# Mutating a minibinder against a nuclear transport factor 2 family protein

The target is a nuclear transport factor 2 family protein from Hyphomicrobiales.

Target sequence: MQTDDTIEMSKNIPADLPNVIRNFVLRTNAGDSAGVLECFTSDAILSDGDQKYQGRAELAAWDRNDNVGVQSQLTITTWAVFFRGYRIAVKVAGNGFTGTGEMNFQLLDGKIALLSISEANVN

Starting binder sequence: SEIFEENLKYLIKIIIKVIKKNKIDTSGVTSVEDAKKFLDEIYDYILKELKKNVEKSVEPVSFLQSNLKEVAEELLKVLQ

Modelled complex:
């Protein structure tokens, strides 16, 4: 019975976890592609494994092909703040990638300027 | 290691470029703790400069996050 942990994580978002990161997760889960893209700066870089995307058009393609467009559902399992970096561990479900991953966020002016996504090693 | 030194050199190059481009005063950077605080104060400039090269943006940011002390030590040495 760990529903309180999930609710506590959502309710107990430490002051160091910016609203834009919370919105990225919530909007992904709501299927809100426009809202997801609004979380990023206009020239943001997203790295997902070996793939890199920069700017609105490329991030929209990533969102369509690998995120909202494949009905990704993200559950934050833990998170940490590092020197100027915000890292979350997520469980991913949906019609695309299923598994666990890590997302590392760098912000400029309250928006995501760089997002690095990595997966557990296949081994 | 070679990879560690390559990352350190690149990041210092970027930091020095940022300092020069933005005419940032470094006169108060006289200790490792000063250098760490200074890096925090100019971090947004560093991130903006790193993002100009998509292929060399993620690894240097991760390196700075993991090796703040070593970067601060090298910066202090270069500024002296």
């Amino acid at each position: 019975m760990q529903t309180d942990d999930t609710i506590e994580m959502s309710k107990n978002i430490p002051a160091d976890l910016p609203n834009v990161i919370r919105n990225f997760v919530l909007r992904t889960n709501a299927g809100d592609s426009a809202g997801v893209l609004e979380c990023f700066t206009s020239d943001a870089i997203l790295s997902d494994g070996d793939q890199k995307y920069q700017g609105r058009a490329e991030l929209a393609a990533w969102d369509r092909n690998d995120n909202v467009g494949v009905q990704s559902q993200l559950t934050i399992t833990t998170w940490a703040v590092f020197f100027r970096g915000y890292r979350i561990a997520v469980k991913v479900a949906g019609n695309g990638f299923t598994g666990t991953g890590e997302m590392n966020f760098q912000l400029l002016d309250g928006k995501i300027a760089l997002l690095s996504i990595s997966e557990a090693n296949v081994n | 290691s070679e990879i560690f030194e390559e990352n350190l050199k690149y990041l210092i190059k970027i930091i020095i470029k940022v300092i020069k481009k933005n005419k940032i005063d470094t006169s108060g950077v006289t200790s490792v703790e000063d250098a760490k605080k200074f890096l925090d104060e100019i971090y947004d400039y560093i991130l903006k400069e790193l993002k100009k090269n998509v292929e060399k943006s993620v690894e240097p940011v991760s390196f700075l996050q993991s090796n703040l002390k070593e970067v601060a030590e090298e910066l202090l040495k270069v500024l002296q």

Every structure and binding outcome described here is a model's prediction, and none has been measured.

## 1. What does K to I at position 36 of the binder do?

The modelled interface improves, and this design becomes the template, the best so far, on which further mutations are made. Position 36 lies in helix 2 and has no lasting contact with the target as either residue. Elsewhere, binder Q65 gains a hydrogen bond to the backbone of target F83, so any benefit is probably indirect.

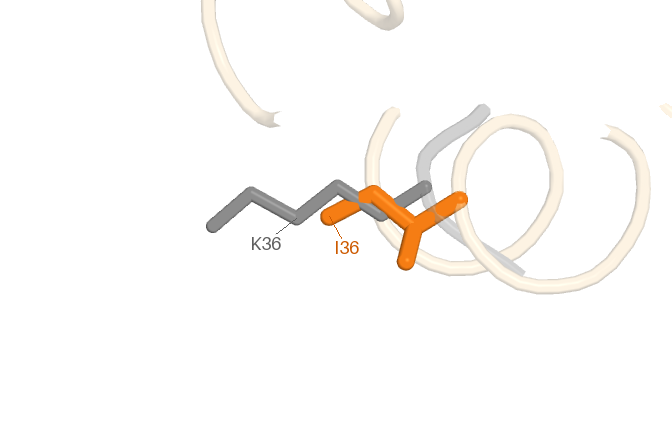
K to I at position 36, with the old side chain gray and the new one orange; target residues, blue in these close-ups, are too distant to appear here. These views use one predicted model apiece and draw its polar contacts as dashes; only those that persist from model to model count as bonds in the text.

## 2. How does D to E at position 40 fare?

This design is expected to be a weaker binder than the template. In helix 2, D40 rests against target F83 and forms both a backbone hydrogen bond and a salt bridge with target R84. E40 keeps the packing and hydrogen bond but loses the salt bridge, and binder Q65 loses its bond to the F83 backbone. The extra methylene probably misplaces an otherwise suitable charge.

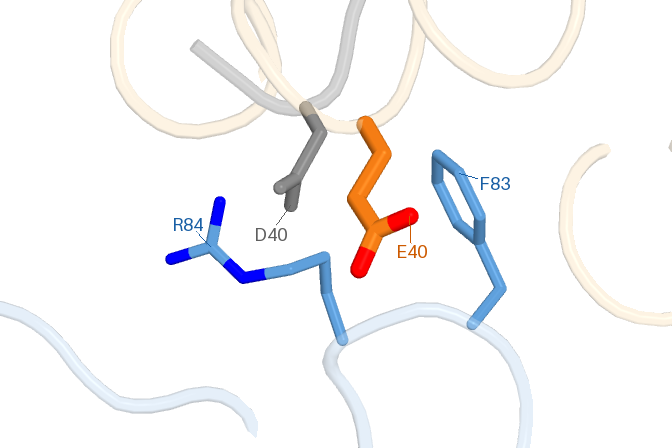
D to E at position 40, with target F83 and R84.

## 3. What comes of L to F at position 68?

The modelled interface deteriorates sharply, so L68 stays. Both residues lie against target F83 from helix 3, but the damage appears elsewhere: binder L47 leaves target Q106, binder E55 loses its salt bridge to target K52, and binder Q65 loses its bond to the F83 backbone. The larger, rigid ring may shift how the binder sits.

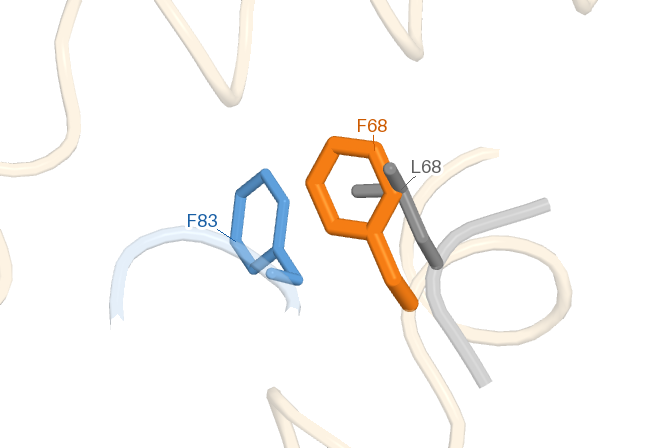
L to F at position 68, with target F83.

## 4. And L to N at position 64?

By the model, this design is far less likely to bind, and it is dropped. L64, in helix 3, gives target F83 a hydrophobic surface to rest on. With N64 the model cannot place the binder reliably, so its contacts are unknown. A small polar amide is presumably a poor partner for the aromatic ring.

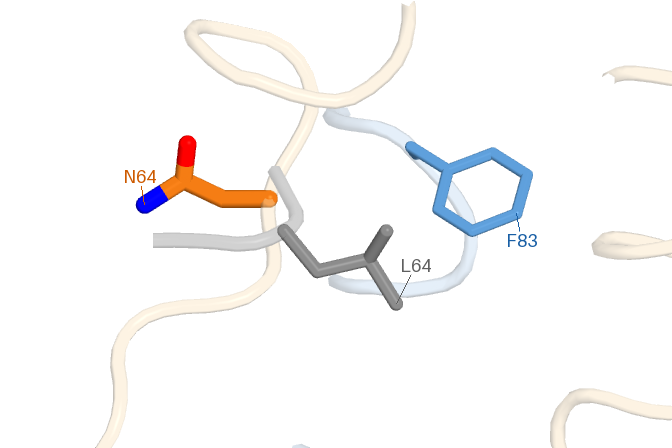
L to N at position 64, laid onto the template's pose, with target F83.

## 5. What is the effect of E to Q at position 55?

The mutation is computed to be unfavorable and is not kept. From the loop between helices 2 and 3, E55 forms a salt bridge with target K52. Q55 is similar in size but neutral, and only grazes the lysine. Losing the negative charge is a likely cause.

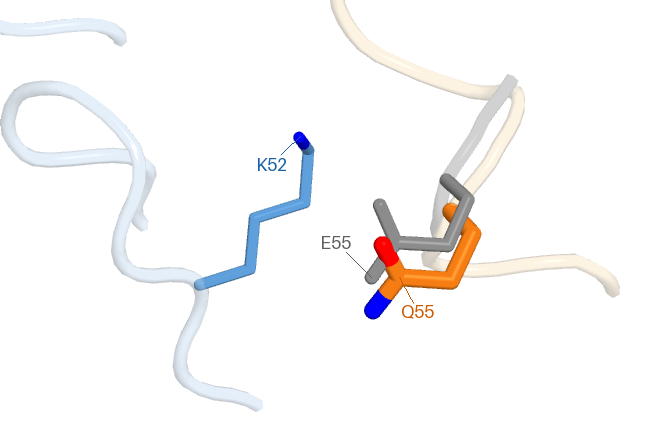
E to Q at position 55, with target K52.

## 6. What about E to N at position 55?

The model expects a weaker binder, and the template stands. The shorter amide also trades the salt bridge with target K52 for a glancing contact, while binder D40 loses its backbone hydrogen bond to target R84. Neutral amides of both lengths fall short, which points to charge more than size.

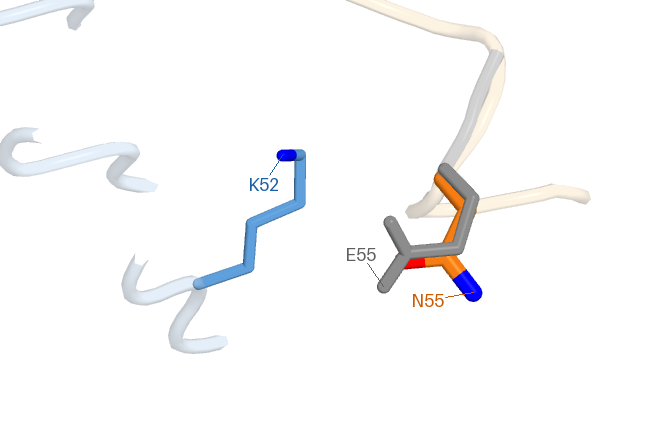
E to N at position 55, with target K52.

## 7. Where does V to I at position 61 lead?

The design is about as likely to bind, by the model, and V61 is retained. In helix 3, the valine touches target Q106 and L114, whereas the isoleucine keeps only Q106. The site seems to tolerate another branched hydrophobic residue without rewarding the extra carbon.

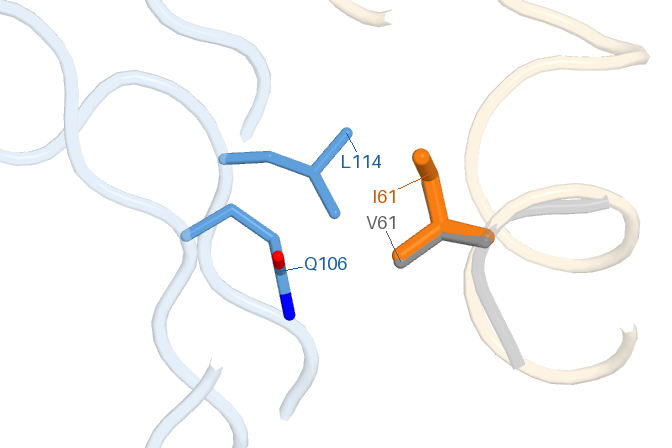
V to I at position 61, with target Q106 and L114.

## 8. How do K to M at position 51 and E to D at position 55 work together?

The pair is computed to be favorable, and both mutations enter the template. In helix 2, K51 lies against target D43, I45 and A113 and forms a salt bridge with D43. M51 gives up that bridge, keeps the packing and adds a backbone hydrogen bond to target Q54. A nonpolar side chain may better suit I45 and A113.

In the loop, D55 only brushes target K52, so that salt bridge goes too. Unlike the amides, however, it remains negative and could still attract the lysine from a distance. Neither mutation is tested alone, so the credit cannot be divided.

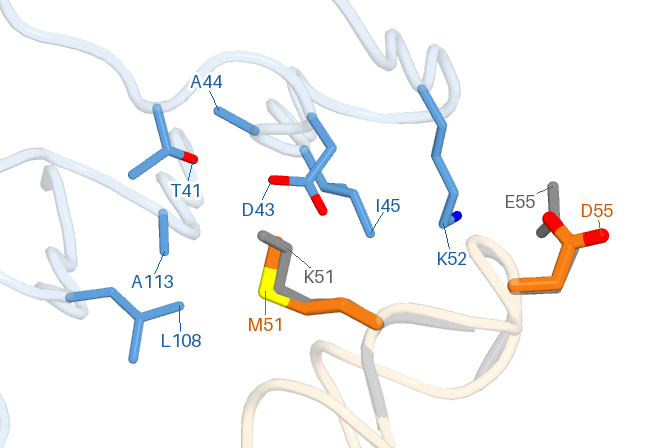
K to M at position 51 and E to D at position 55, with target residues including D43, I45, K52 and A113.

## 9. What follows from E to K at position 2, S to V at position 57 and P to I at position 60?

This design is expected to be a stronger binder and becomes the template. In helix 3, S57 only skims target I45 and L114, while V57 settles against L114, a natural hydrophobic pairing. Position 2 in helix 1 and position 60 in helix 3 have no stable target contact before or after, though removing a proline may steady helix 3.

The gain comes even though binder M51 loses its bond to target Q54 and binder V58 leaves target L114. Which mutation is responsible remains open.

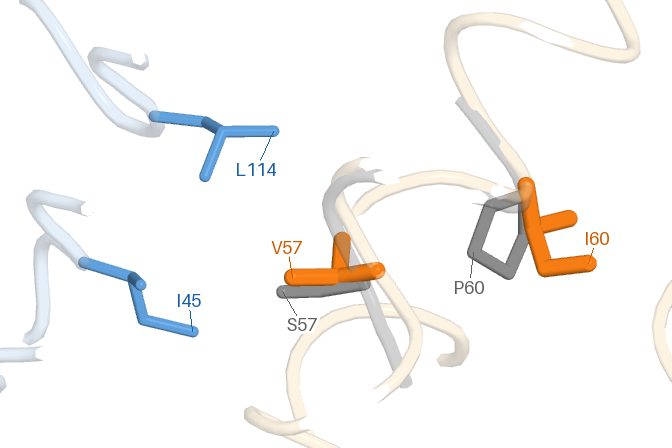
S to V at position 57 and P to I at position 60, with target I45 and L114.

## 10. What happens with L to F at position 64?

The modelled interface is essentially unchanged in quality, and the template keeps L64. The phenylalanine lies against target F83 just as the leucine does. Taken with the asparagine result, this suggests that position 64 needs a sizeable hydrophobic side chain, whether aliphatic or aromatic.

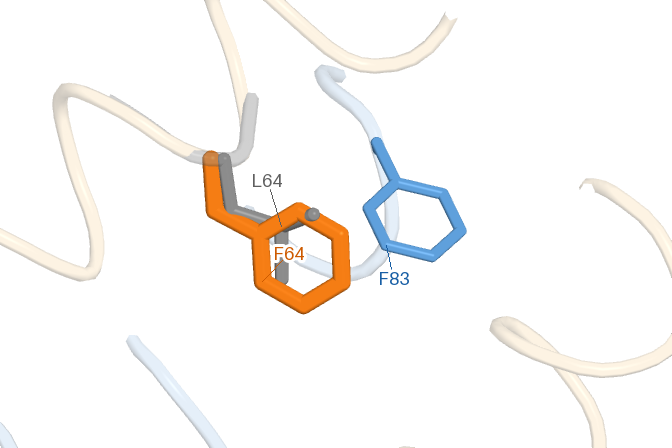
L to F at position 64, with target F83.

## 11. What about V to M at position 58, V to A at position 61 and L to K at position 64?

These helix 3 mutations are computed to be strongly unfavorable together and are discarded. M58 exchanges valine's contact with target S116 for target I45, L46, S47 and L114. The small A61 leaves target Q106 and scarcely reaches L114, while K64 abandons target F83 and only grazes F82.

Binder D55 gains a salt bridge with target K52, but binder D40 loses its F83 packing and its backbone bond to target R84, and binder D44 loses its salt bridge to R84. Disruption around F83 and R84 plausibly outweighs the new contacts, though no single mutation can be blamed.

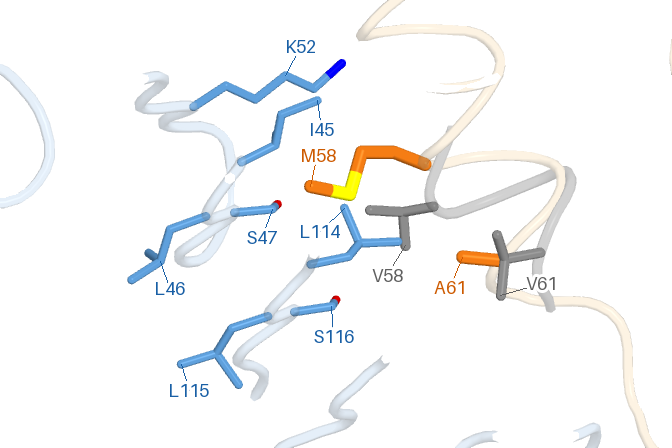
V to M at position 58 and V to A at position 61, with target residues including I45, L46, S47, L114 and S116.

## 12. How do Y to P at position 43 and Q to E at position 65 fare?

The model finds this design much less likely to bind, so neither is kept. In helix 2, Y43 packs against target F83 and R84 and hydrogen bonds to target Q106. P43 retains only the packing, and proline tends to distort helices. In helix 3, Q65 touches target F82 and F83 and bonds to the F83 backbone; E65 instead forms a salt bridge with target R87 and a hydrogen bond with Q106.

Binder D40 also loses its backbone bond to R84, and binder D44 its salt bridge. The new polar contacts apparently cannot cover these losses.

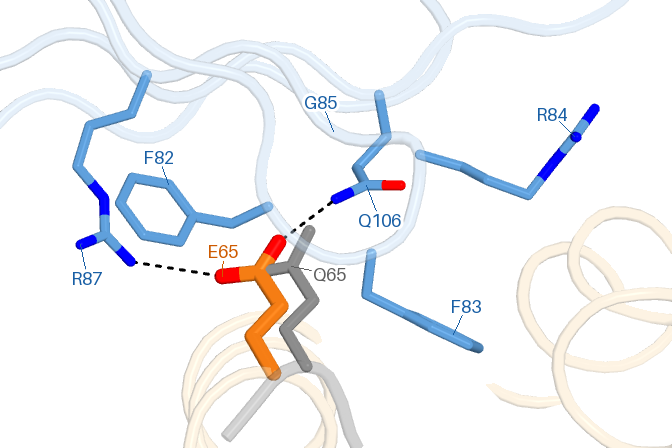
Q to E at position 65, with target residues including F82, F83, R87 and Q106.

## 13. What comes of L to E at position 39, V to L at position 58 and L to M at position 68?

The modelled interface deteriorates, and the template is left as it is. Position 39, in helix 2, is at the fringe of target F83 as either residue. L58 adds target L114 to valine's contact with target S116, and M68 meets F83 as leucine does. Binder Q65 slips off target F82, but these modest shifts do not clearly explain the result.

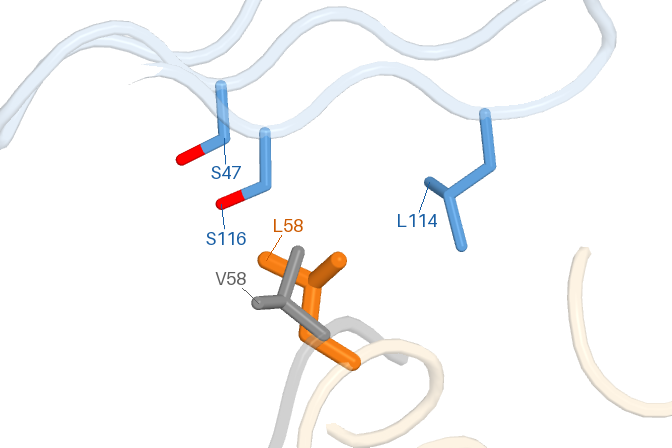
V to L at position 58, with target S47, L114 and S116.

## 14. And D to R at position 44, V to T at position 58 and Q to V at position 65?

Together they are computed to be unfavorable, and none is carried forward. In helix 2, D44 forms a salt bridge with target R84 and touches target L108, but sits near the like-charged target D109. R44 pairs with D109 instead, giving up both original contacts.

The more polar T58 makes only faint contact with target S47, L114 and S116. V65 still touches target F83 but loses F82 and the backbone hydrogen bond. Although binder V57 gains contact with target I45, the exchanges seem to cost more than they return.

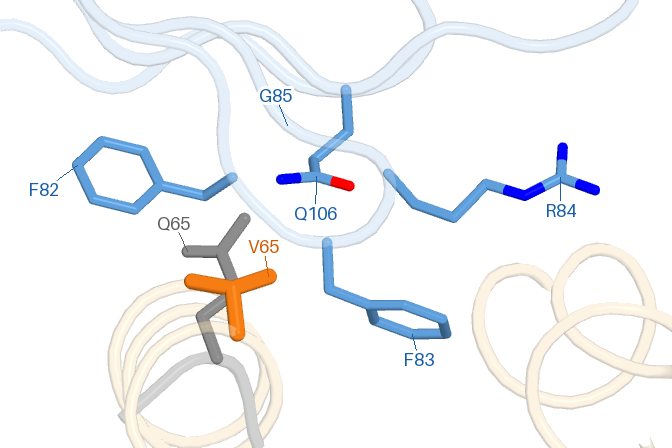
Q to V at position 65, with target residues including F82 and F83.

## 15. What does Q to F at position 65 do?

A weaker binder is expected, so Q65 remains. The ring spreads across target F82, F83, R84, G85 and Q106, but cannot make glutamine's hydrogen bond to the F83 backbone. Since this mutation is made alone, it suggests that a well-placed polar group is worth more here than broader packing.

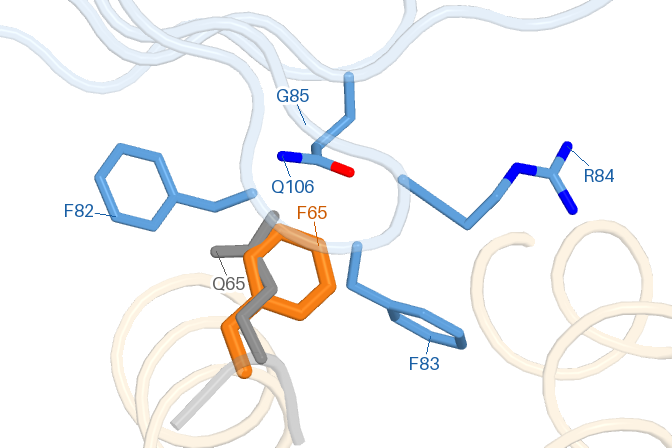
Q to F at position 65, with target F82, F83, R84, G85 and Q106.

## 16. Where do D to Q at position 40 and Y to E at position 43 lead?

The modelled interface deteriorates greatly, and both are set aside. Q40 stays on target F83 but loses aspartate's salt bridge and backbone bond to target R84. E43 still touches F83 and R84 and forms its own salt bridge with R84, but lacks tyrosine's bond to target Q106.

Binder Q65 moves off F83, bonding instead to the backbone of target F82 and to target N104. Relocating the negative charge seems a poor substitute for the original arrangement, perhaps partly because it removes an aromatic partner from F83.

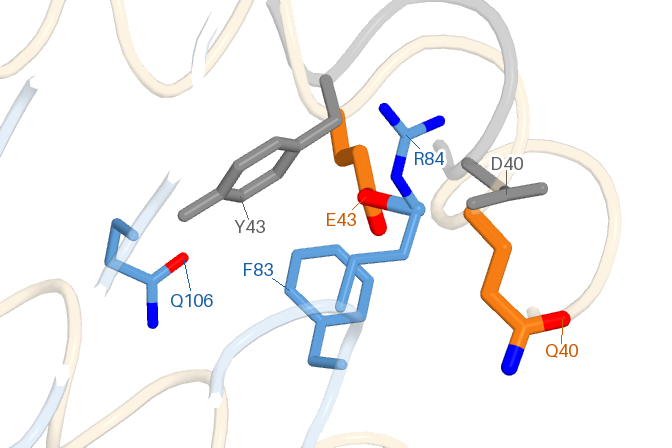
D to Q at position 40 and Y to E at position 43, with target F83, R84 and Q106.

## 17. What is the effect of Y to F at position 43 and D to W at position 44?

This design is far less likely to bind, by the model, and is not adopted. F43 contacts target F83, R84 and Q106 but has no hydroxyl to bond with Q106. W44 keeps the contact with target L108 and loses the salt bridge to R84. Binder L47 and K48 both come away from L108, possibly crowded out by the tryptophan. Either mutation, or both, could account for the drop.

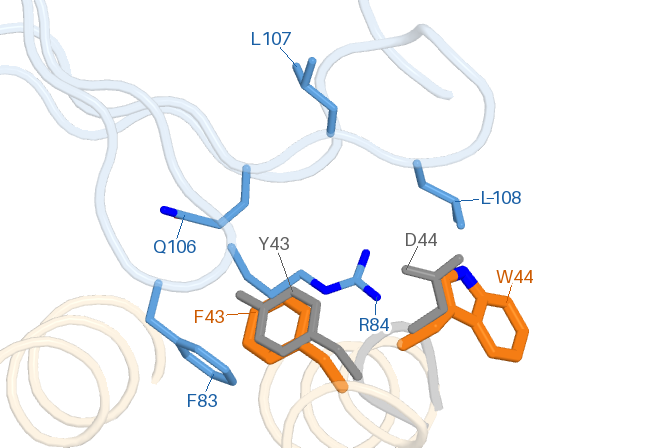
Y to F at position 43 and D to W at position 44, with target residues including F83, R84, Q106 and L108.

## Which design is best overall?

Design 9 is expected to be a much stronger binder than the starting sequence, and its interface is predicted with confidence. It carries K2, I36, M51, D55, V57 and I60.

Final binder sequence: SKIFEENLKYLIKIIIKVIKKNKIDTSGVTSVEDAIKFLDEIYDYILKELMKNVDKVVEIVSFLQSNLKEVAEELLKVLQ

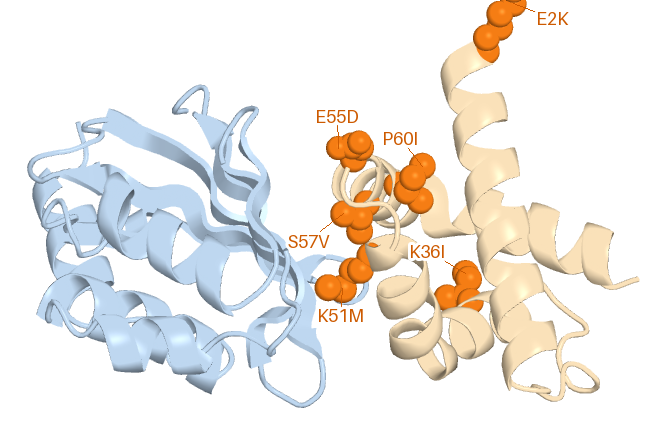
The final complex, with the target pale blue, the binder pale orange and the side chains that differ from the start shown as orange spheres.

## What does this target want from a binder?

The predictions favor a close fit around target F83 and R84. Binder Y43, L64 and L68 pack against F83, with phenylalanine tolerated at position 64 but not at 68. Binder D40 and D44 supply negative charges for R84, and at position 40 the shorter acid is preferred. Binder Y43 hydrogen bonds to target Q106, and binder Q65 to the F83 backbone.

Along the target's strands, the favored contacts are largely nonpolar. Binder L47 and K48 cover target L108, binder M51 and V54 meet target I45, binder V57 and V61 meet target L114, and binder V58 rests on target S116. Position 55, near target K52, appears to prefer an acidic residue. The preferences for M51 and V57 are less certain, since each arrives with other mutations.

The predictions argue against polar residues at position 64, neutral amides at 55, and trading the hydrogen bonds and salt bridges at 40, 43, 44 and 65 for bulk or for different charge pairs.